# Shaping a minibinder for the UPF0102 protein DDG59_10745

An arginine projects from a helix of our target, the UPF0102 protein DDG59_10745 from Chloroflexota, offering both a positive charge and a stalk of carbon to lean against. Nearby loops supply phenylalanines. Our binder has 66 residues and meets this surface with two helices. All structures and binding changes here come from computation, not experiment.

Target: MKKLSTRSLGRQGEDLAVQFLERKGYQILERNYNTPFGEIDLIALWNTPQEAKRLVFVEVKMRRTQEFGYPEQSVTAKKLRHLILACQDYLQEHPMEDAEWQIDVLSIEMGIRTKITHLENITVSLDPFIGDQ

Starting binder: MRLTKEQRNEIKAILFEVEQEVNRRLRAFLKKIGMDHGDANELIARVHKIFDKLFEDLDKLLEEFA

Mutations always belong to the binder. Each variant is built on and compared with the best design so far, the incumbent.

## The target's helical face and F37 loop

Q: Would E17L+R27K+D52F be worth keeping?

A: No, predicted binding declines sharply, and the complex cannot be modelled reliably. E17 on helix 1 has no steady partner, but R27 hydrogen-bonds to target Q88, Q92 and the L85 backbone. D52 on helix 2 forms a salt bridge with target R81, which phenylalanine cannot do. The blame cannot be divided.

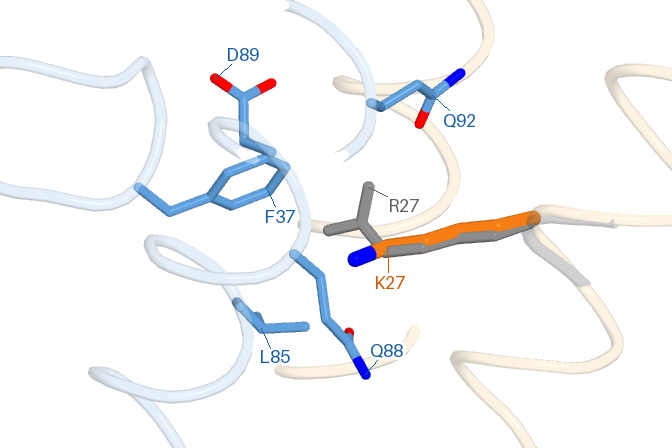
R27K on the earlier pose near target L85, Q88 and Q92, with the old side chain gray, the new orange and target residues blue. The close-ups each come from a single predicted structure, whose polar contacts are dashed; the description keeps to bonds found in a majority of the models.

Q: Does binding rise after A45R?

A: Yes, it is predicted to rise, and this becomes the incumbent. On helix 2, alanine rests against target F37, whereas arginine only grazes P36 and F37. Binder K5 also loses target Q133, so the contacts do not explain the gain.

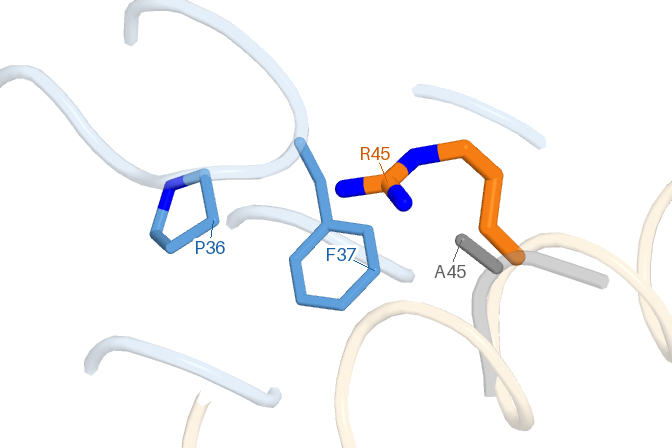
A45R beside target P36 and F37.

Q: What is the verdict on D52W?

A: Highly detrimental in the prediction, with no dependable pose. Tryptophan removes the charge paired with target R81 and adds bulk; either could be responsible.

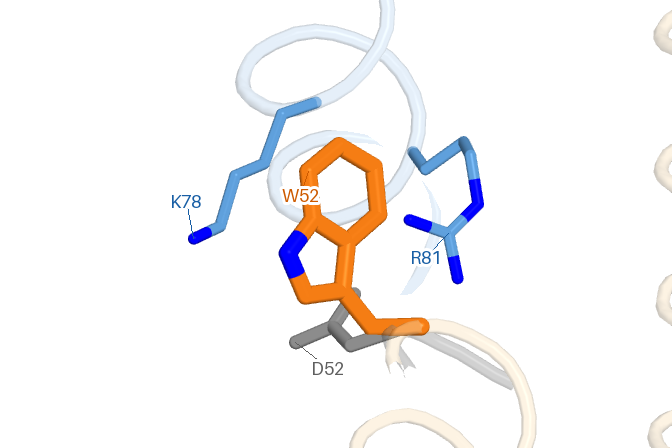
D52W on the earlier pose, with target K78 and R81.

Q: With E17D+N41A+E56K, is binding tighter, looser or the same?

A: Much looser, the model predicts, and the placement becomes uncertain. Binder E17 only brushes target S125 and L126. On helix 2, alanine shortens N41, which lies against target P36 and F37, while E56K puts a positive charge near target K78. Lost packing and repulsion are both plausible.

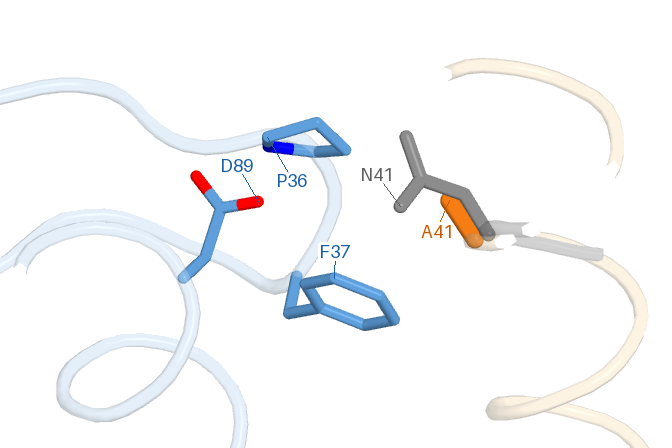
N41A on the earlier pose, with target P36, F37 and D89.

## Around target R81 and I84

Q: Is H48A worth adopting?

A: Not especially; predicted binding barely changes. The helix 2 histidine lies against target R81 and L85, while alanine offers a backbone hydrogen bond to R81. New contacts may compensate: binder N23, H37 and D52 reach target L85, E93 and H82, respectively.

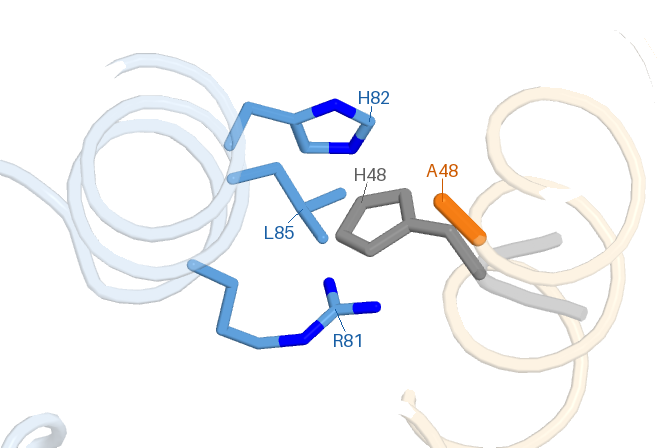
H48A among target R81, H82 and L85.

Q: Does E17L+Q20Y+F51E raise binding?

A: No, computed binding falls steeply, leaving no trustworthy pose. E17 is peripheral, Q20 on helix 1 touches target I84, and F51 on helix 2 skims target R81. Tyrosine might crowd the interface, or glutamate might disturb the binder's own packing, but neither is tested alone.

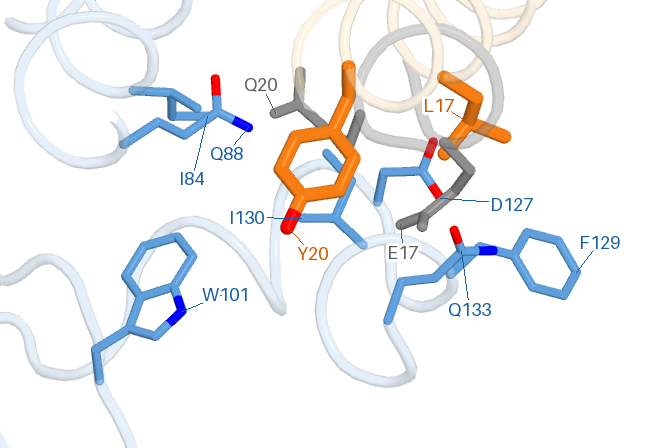
Q20Y and E17L, with target residues including I84, Q88 and F129.

Q: How should we judge D52S?

A: Strongly detrimental by prediction, with no reliable docking. Serine is small, so bulk cannot be the whole story at position 52. Like phenylalanine and tryptophan, it lacks the negative charge that target R81 appears to need.

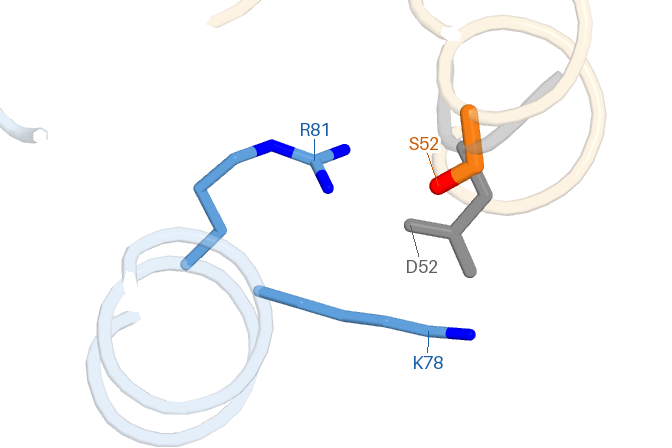
D52S on the earlier pose, facing target K78 and R81.

Q: Tighter, looser or unchanged with F16Y?

A: Far looser in the model, which cannot settle on a complex. F16 on helix 1 sits against target R81 and I84. Tyrosine adds only a hydroxyl, suggesting that this spot lacks room or a partner for a polar tip.

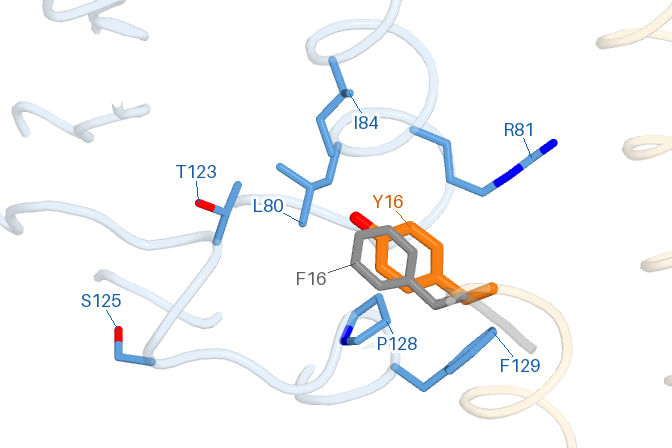
F16Y near target R81, I84, P128 and F129.

## From target Q88 to the flanking loops

Q: Would we keep R27Q+R45Q+F51M?

A: Yes, predicted binding improves, giving a new incumbent in a shifted pose. Binder R27 contacts target L85, Q88 and D89; Q27 instead hydrogen-bonds to D89 and touches Q92. Q45 settles against target P36, and M51, like F51, only skims target R81.

Binder F16, Q20 and N23 gain target L85, Q88 and F37, respectively. Binder N41 loses target F37, and H48 leaves target R81 and L85. The new seating may explain the gain, but no single mutation earns the credit.

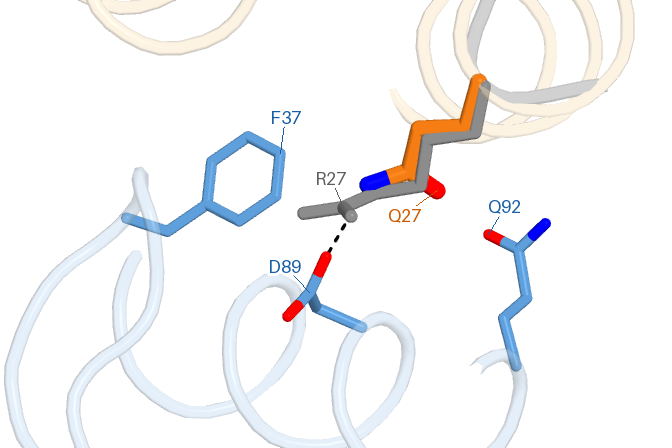
R27Q with the old binder laid onto the new pose, near target F37, D89 and Q92.

Q: Does binding go up with N23D?

A: No, it is predicted to plunge, and the pose becomes doubtful. N23 on helix 1 now lies against target F37. Aspartate has nearly the same shape, so the likely cost is a charge held against a nonpolar ring.

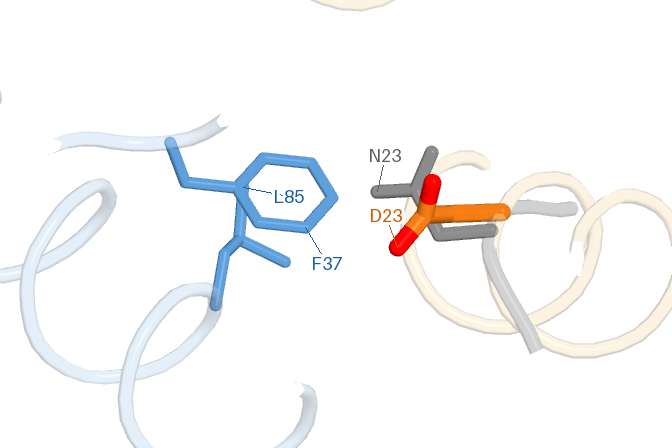
N23D on the earlier pose, beside target F37 and L85.

Q: And the verdict on A13I+F16L+Q45N?

A: Very detrimental as modelled, with no secure placement. A13 on helix 1 nestles against target F129 and I130, where isoleucine may not fit. Leucine removes the ring covering target R81, I84 and L85, and asparagine shortens the reach toward target P36. Any could contribute.

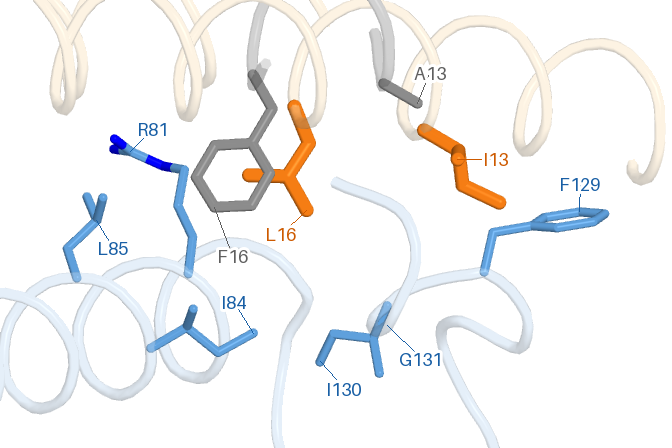
F16L and A13I, with target R81, I84, L85, F129 and I130.

Q: Does K12L tighten binding, loosen it or leave it alone?

A: Predicted binding is about the same. Both side chains lean from helix 1 onto target F129, suggesting that lysine's carbon chain already supplies what leucine offers.

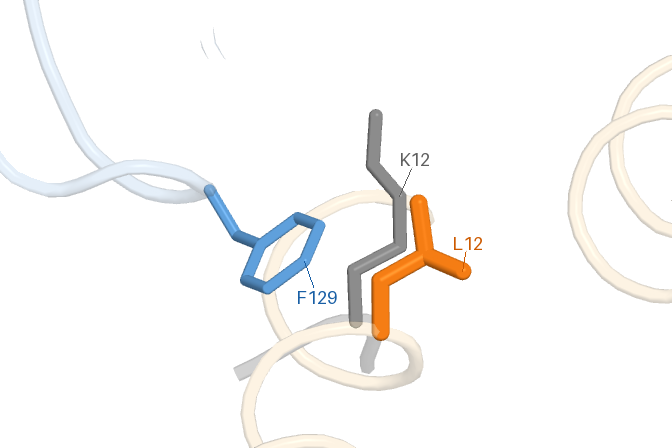
K12L against target F129.

Q: Is Q27R worth taking up?

A: Yes, computed binding improves, and this is our new incumbent. Glutamine's hydrogen bond to target D89 gives way to salt bridges with D89 and E93, while contact with Q92 remains. Binder K31 and H37 also engage target E93. A long, positive side chain seems well matched to this acidic patch, and the earlier joint gain may have come despite R27Q.

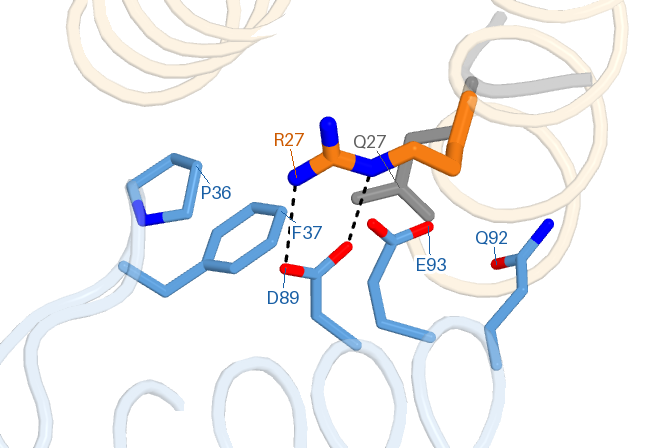
Q27R near target D89, Q92 and E93.

Q: Will binding rise with H48W?

A: No, the prediction falls a long way. In this pose, histidine touches target F37 and hydrogen-bonds to target H82. Tryptophan spreads across target K78, R81, H82 and L85 and bonds to the R81 backbone, but gives up F37 and the H82 hydrogen bond. Since alanine was tolerated in the earlier pose, excess bulk is a plausible cause.

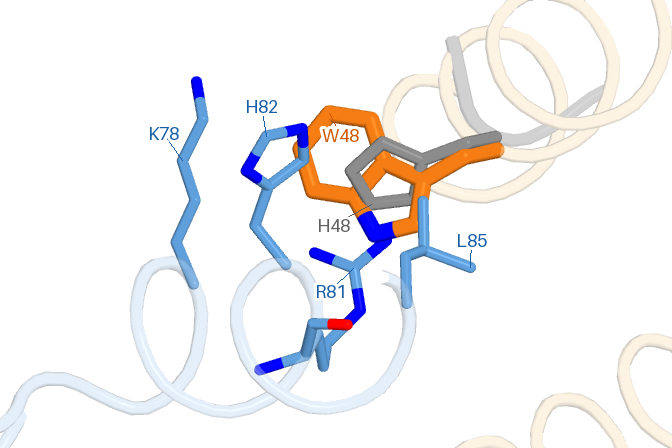
H48W with the old binder laid onto the new pose, among target K78, R81, H82 and L85.

Q: What verdict does Q20R+N23E+K31L receive?

A: Severely detrimental in the computation, with no credible pose. These helix 1 mutations replace the hydrogen-bonding partner of target Q88, put an acid beside target F37 and remove a salt bridge to target E93. N23E echoes N23D, though its share is unknown.

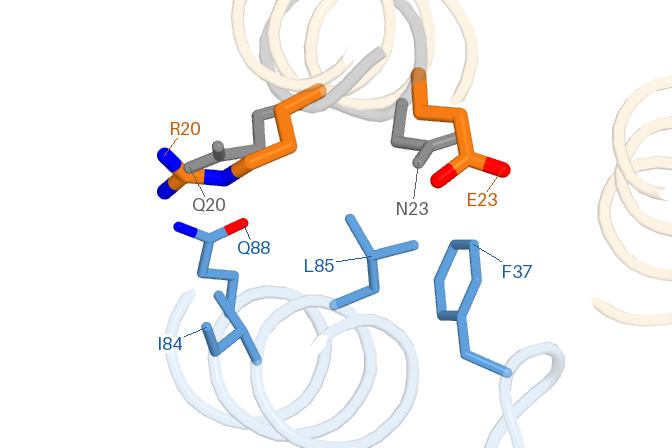
Q20R and N23E on the earlier pose, with target F37, I84, L85 and Q88.

## The target's F129 loop and adjoining helix

Q: Is binding tighter, looser or the same after N9M?

A: Essentially the same, by prediction. N9 on helix 1 touches target F129 and hydrogen-bonds to its backbone. Methionine gives up that bond but contacts both F129 and I130, apparently an even trade.

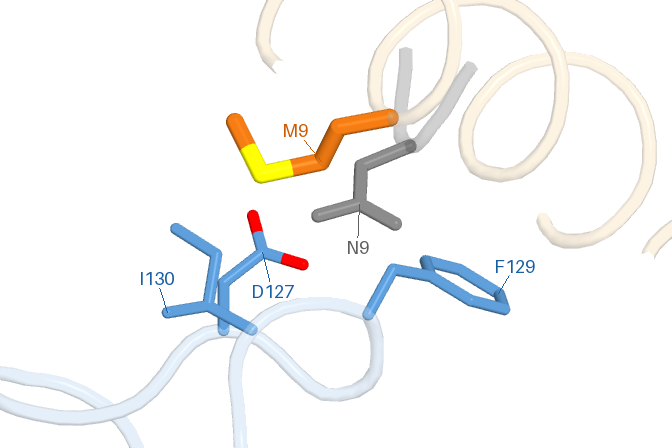
N9M beside target D127, F129 and I130.

Q: Would N9F+N41V+F55K be worth retaining?

A: No, modelled binding declines greatly, and the docking is unreliable. Phenylalanine loses the bond to the target F129 backbone, although N9M suggests that is affordable. Valine changes the residue against target P36. Lysine replaces a helix 2 ring lying on target R81 and F129 with a charge that could repel R81. The culprit remains open.

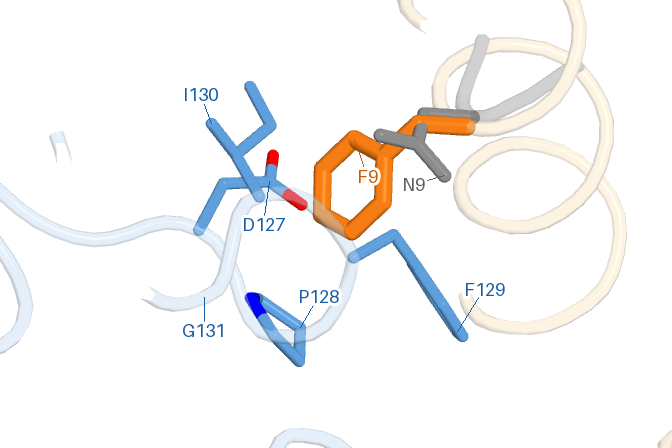
N9F on the earlier pose, along the target loop from D127 to G131.

Q: Does Q20N make binding rise?

A: No, predicted binding drops heavily, with no convincing pose. Binder Q20 lies against target Q88 and hydrogen-bonds to it. Asparagine keeps the amide but is one carbon shorter, so reach probably matters.

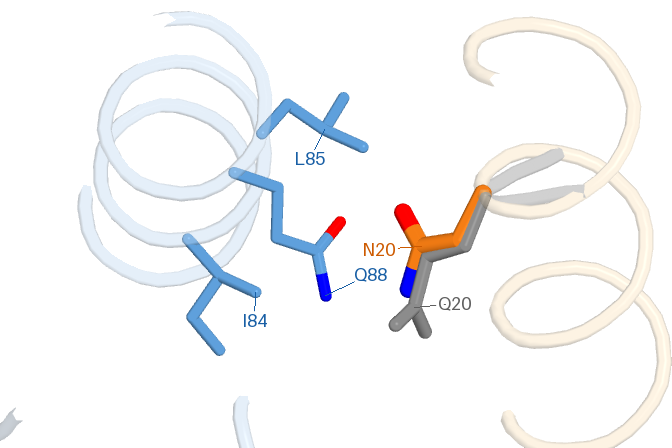
Q20N on the earlier pose, near target I84, L85 and Q88.

Q: What is our verdict on F55W?

A: Neutral in the prediction. Tryptophan keeps the contacts with target R81 and F129, while binder E56 loses its salt bridge to target K78. The larger ring seems to fit without a net benefit.

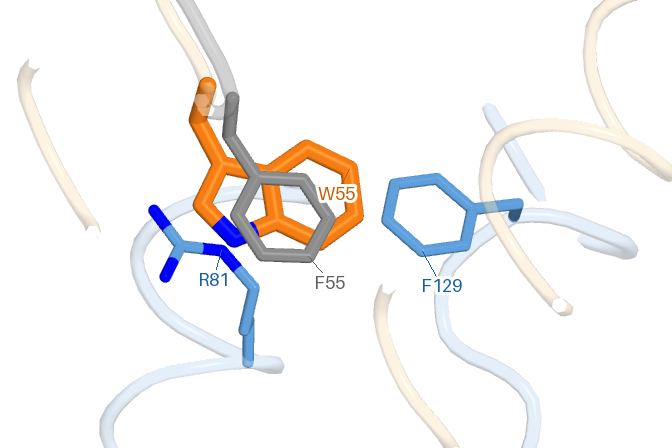
F55W against target R81 and F129.

## The whole interface

The best design is the incumbent produced by Q27R, predicted to bind far better than the start and modelled with a confident interface. With R27 restored, it differs from the start only by A45Q+F51M.

Final binder: MRLTKEQRNEIKAILFEVEQEVNRRLRAFLKKIGMDHGDANELIQRVHKIMDKLFEDLDKLLEEFA

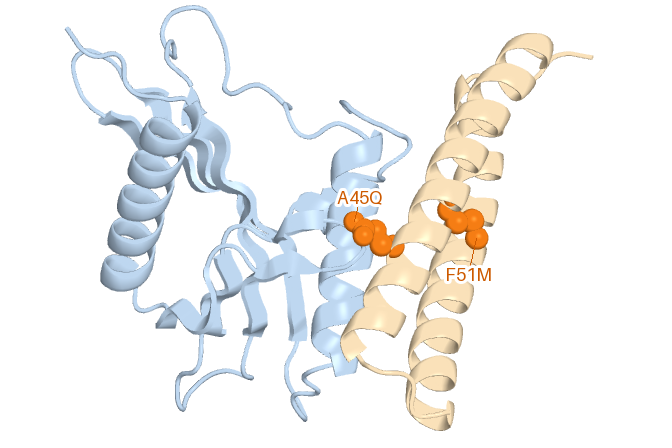
The final complex, with the target pale blue, the binder pale orange and side chains that differ from the start as orange spheres.

What does this target want? Around its R81, the predictions favor an acid at binder position 52 and an unmodified phenylalanine at 16, with E19 adding a salt bridge. Its acidic D89 and E93 suit arginine at binder 27, supported by K31 and H37. Its Q88 favors the reach of glutamine at 20, and its F37 a neutral neighbor at 23. Binder N41, I44 and Q45 cover target P36, although Q45 and M51 are supported only as part of a joint change.

Around target F129, the predictions allow more freedom: asparagine or methionine at binder 9, lysine or leucine at 12, and phenylalanine or tryptophan at 55. They argue against removing the charge at 52, adding a hydroxyl at 16, shortening 20, placing an acid at 23 or filling 48 with tryptophan.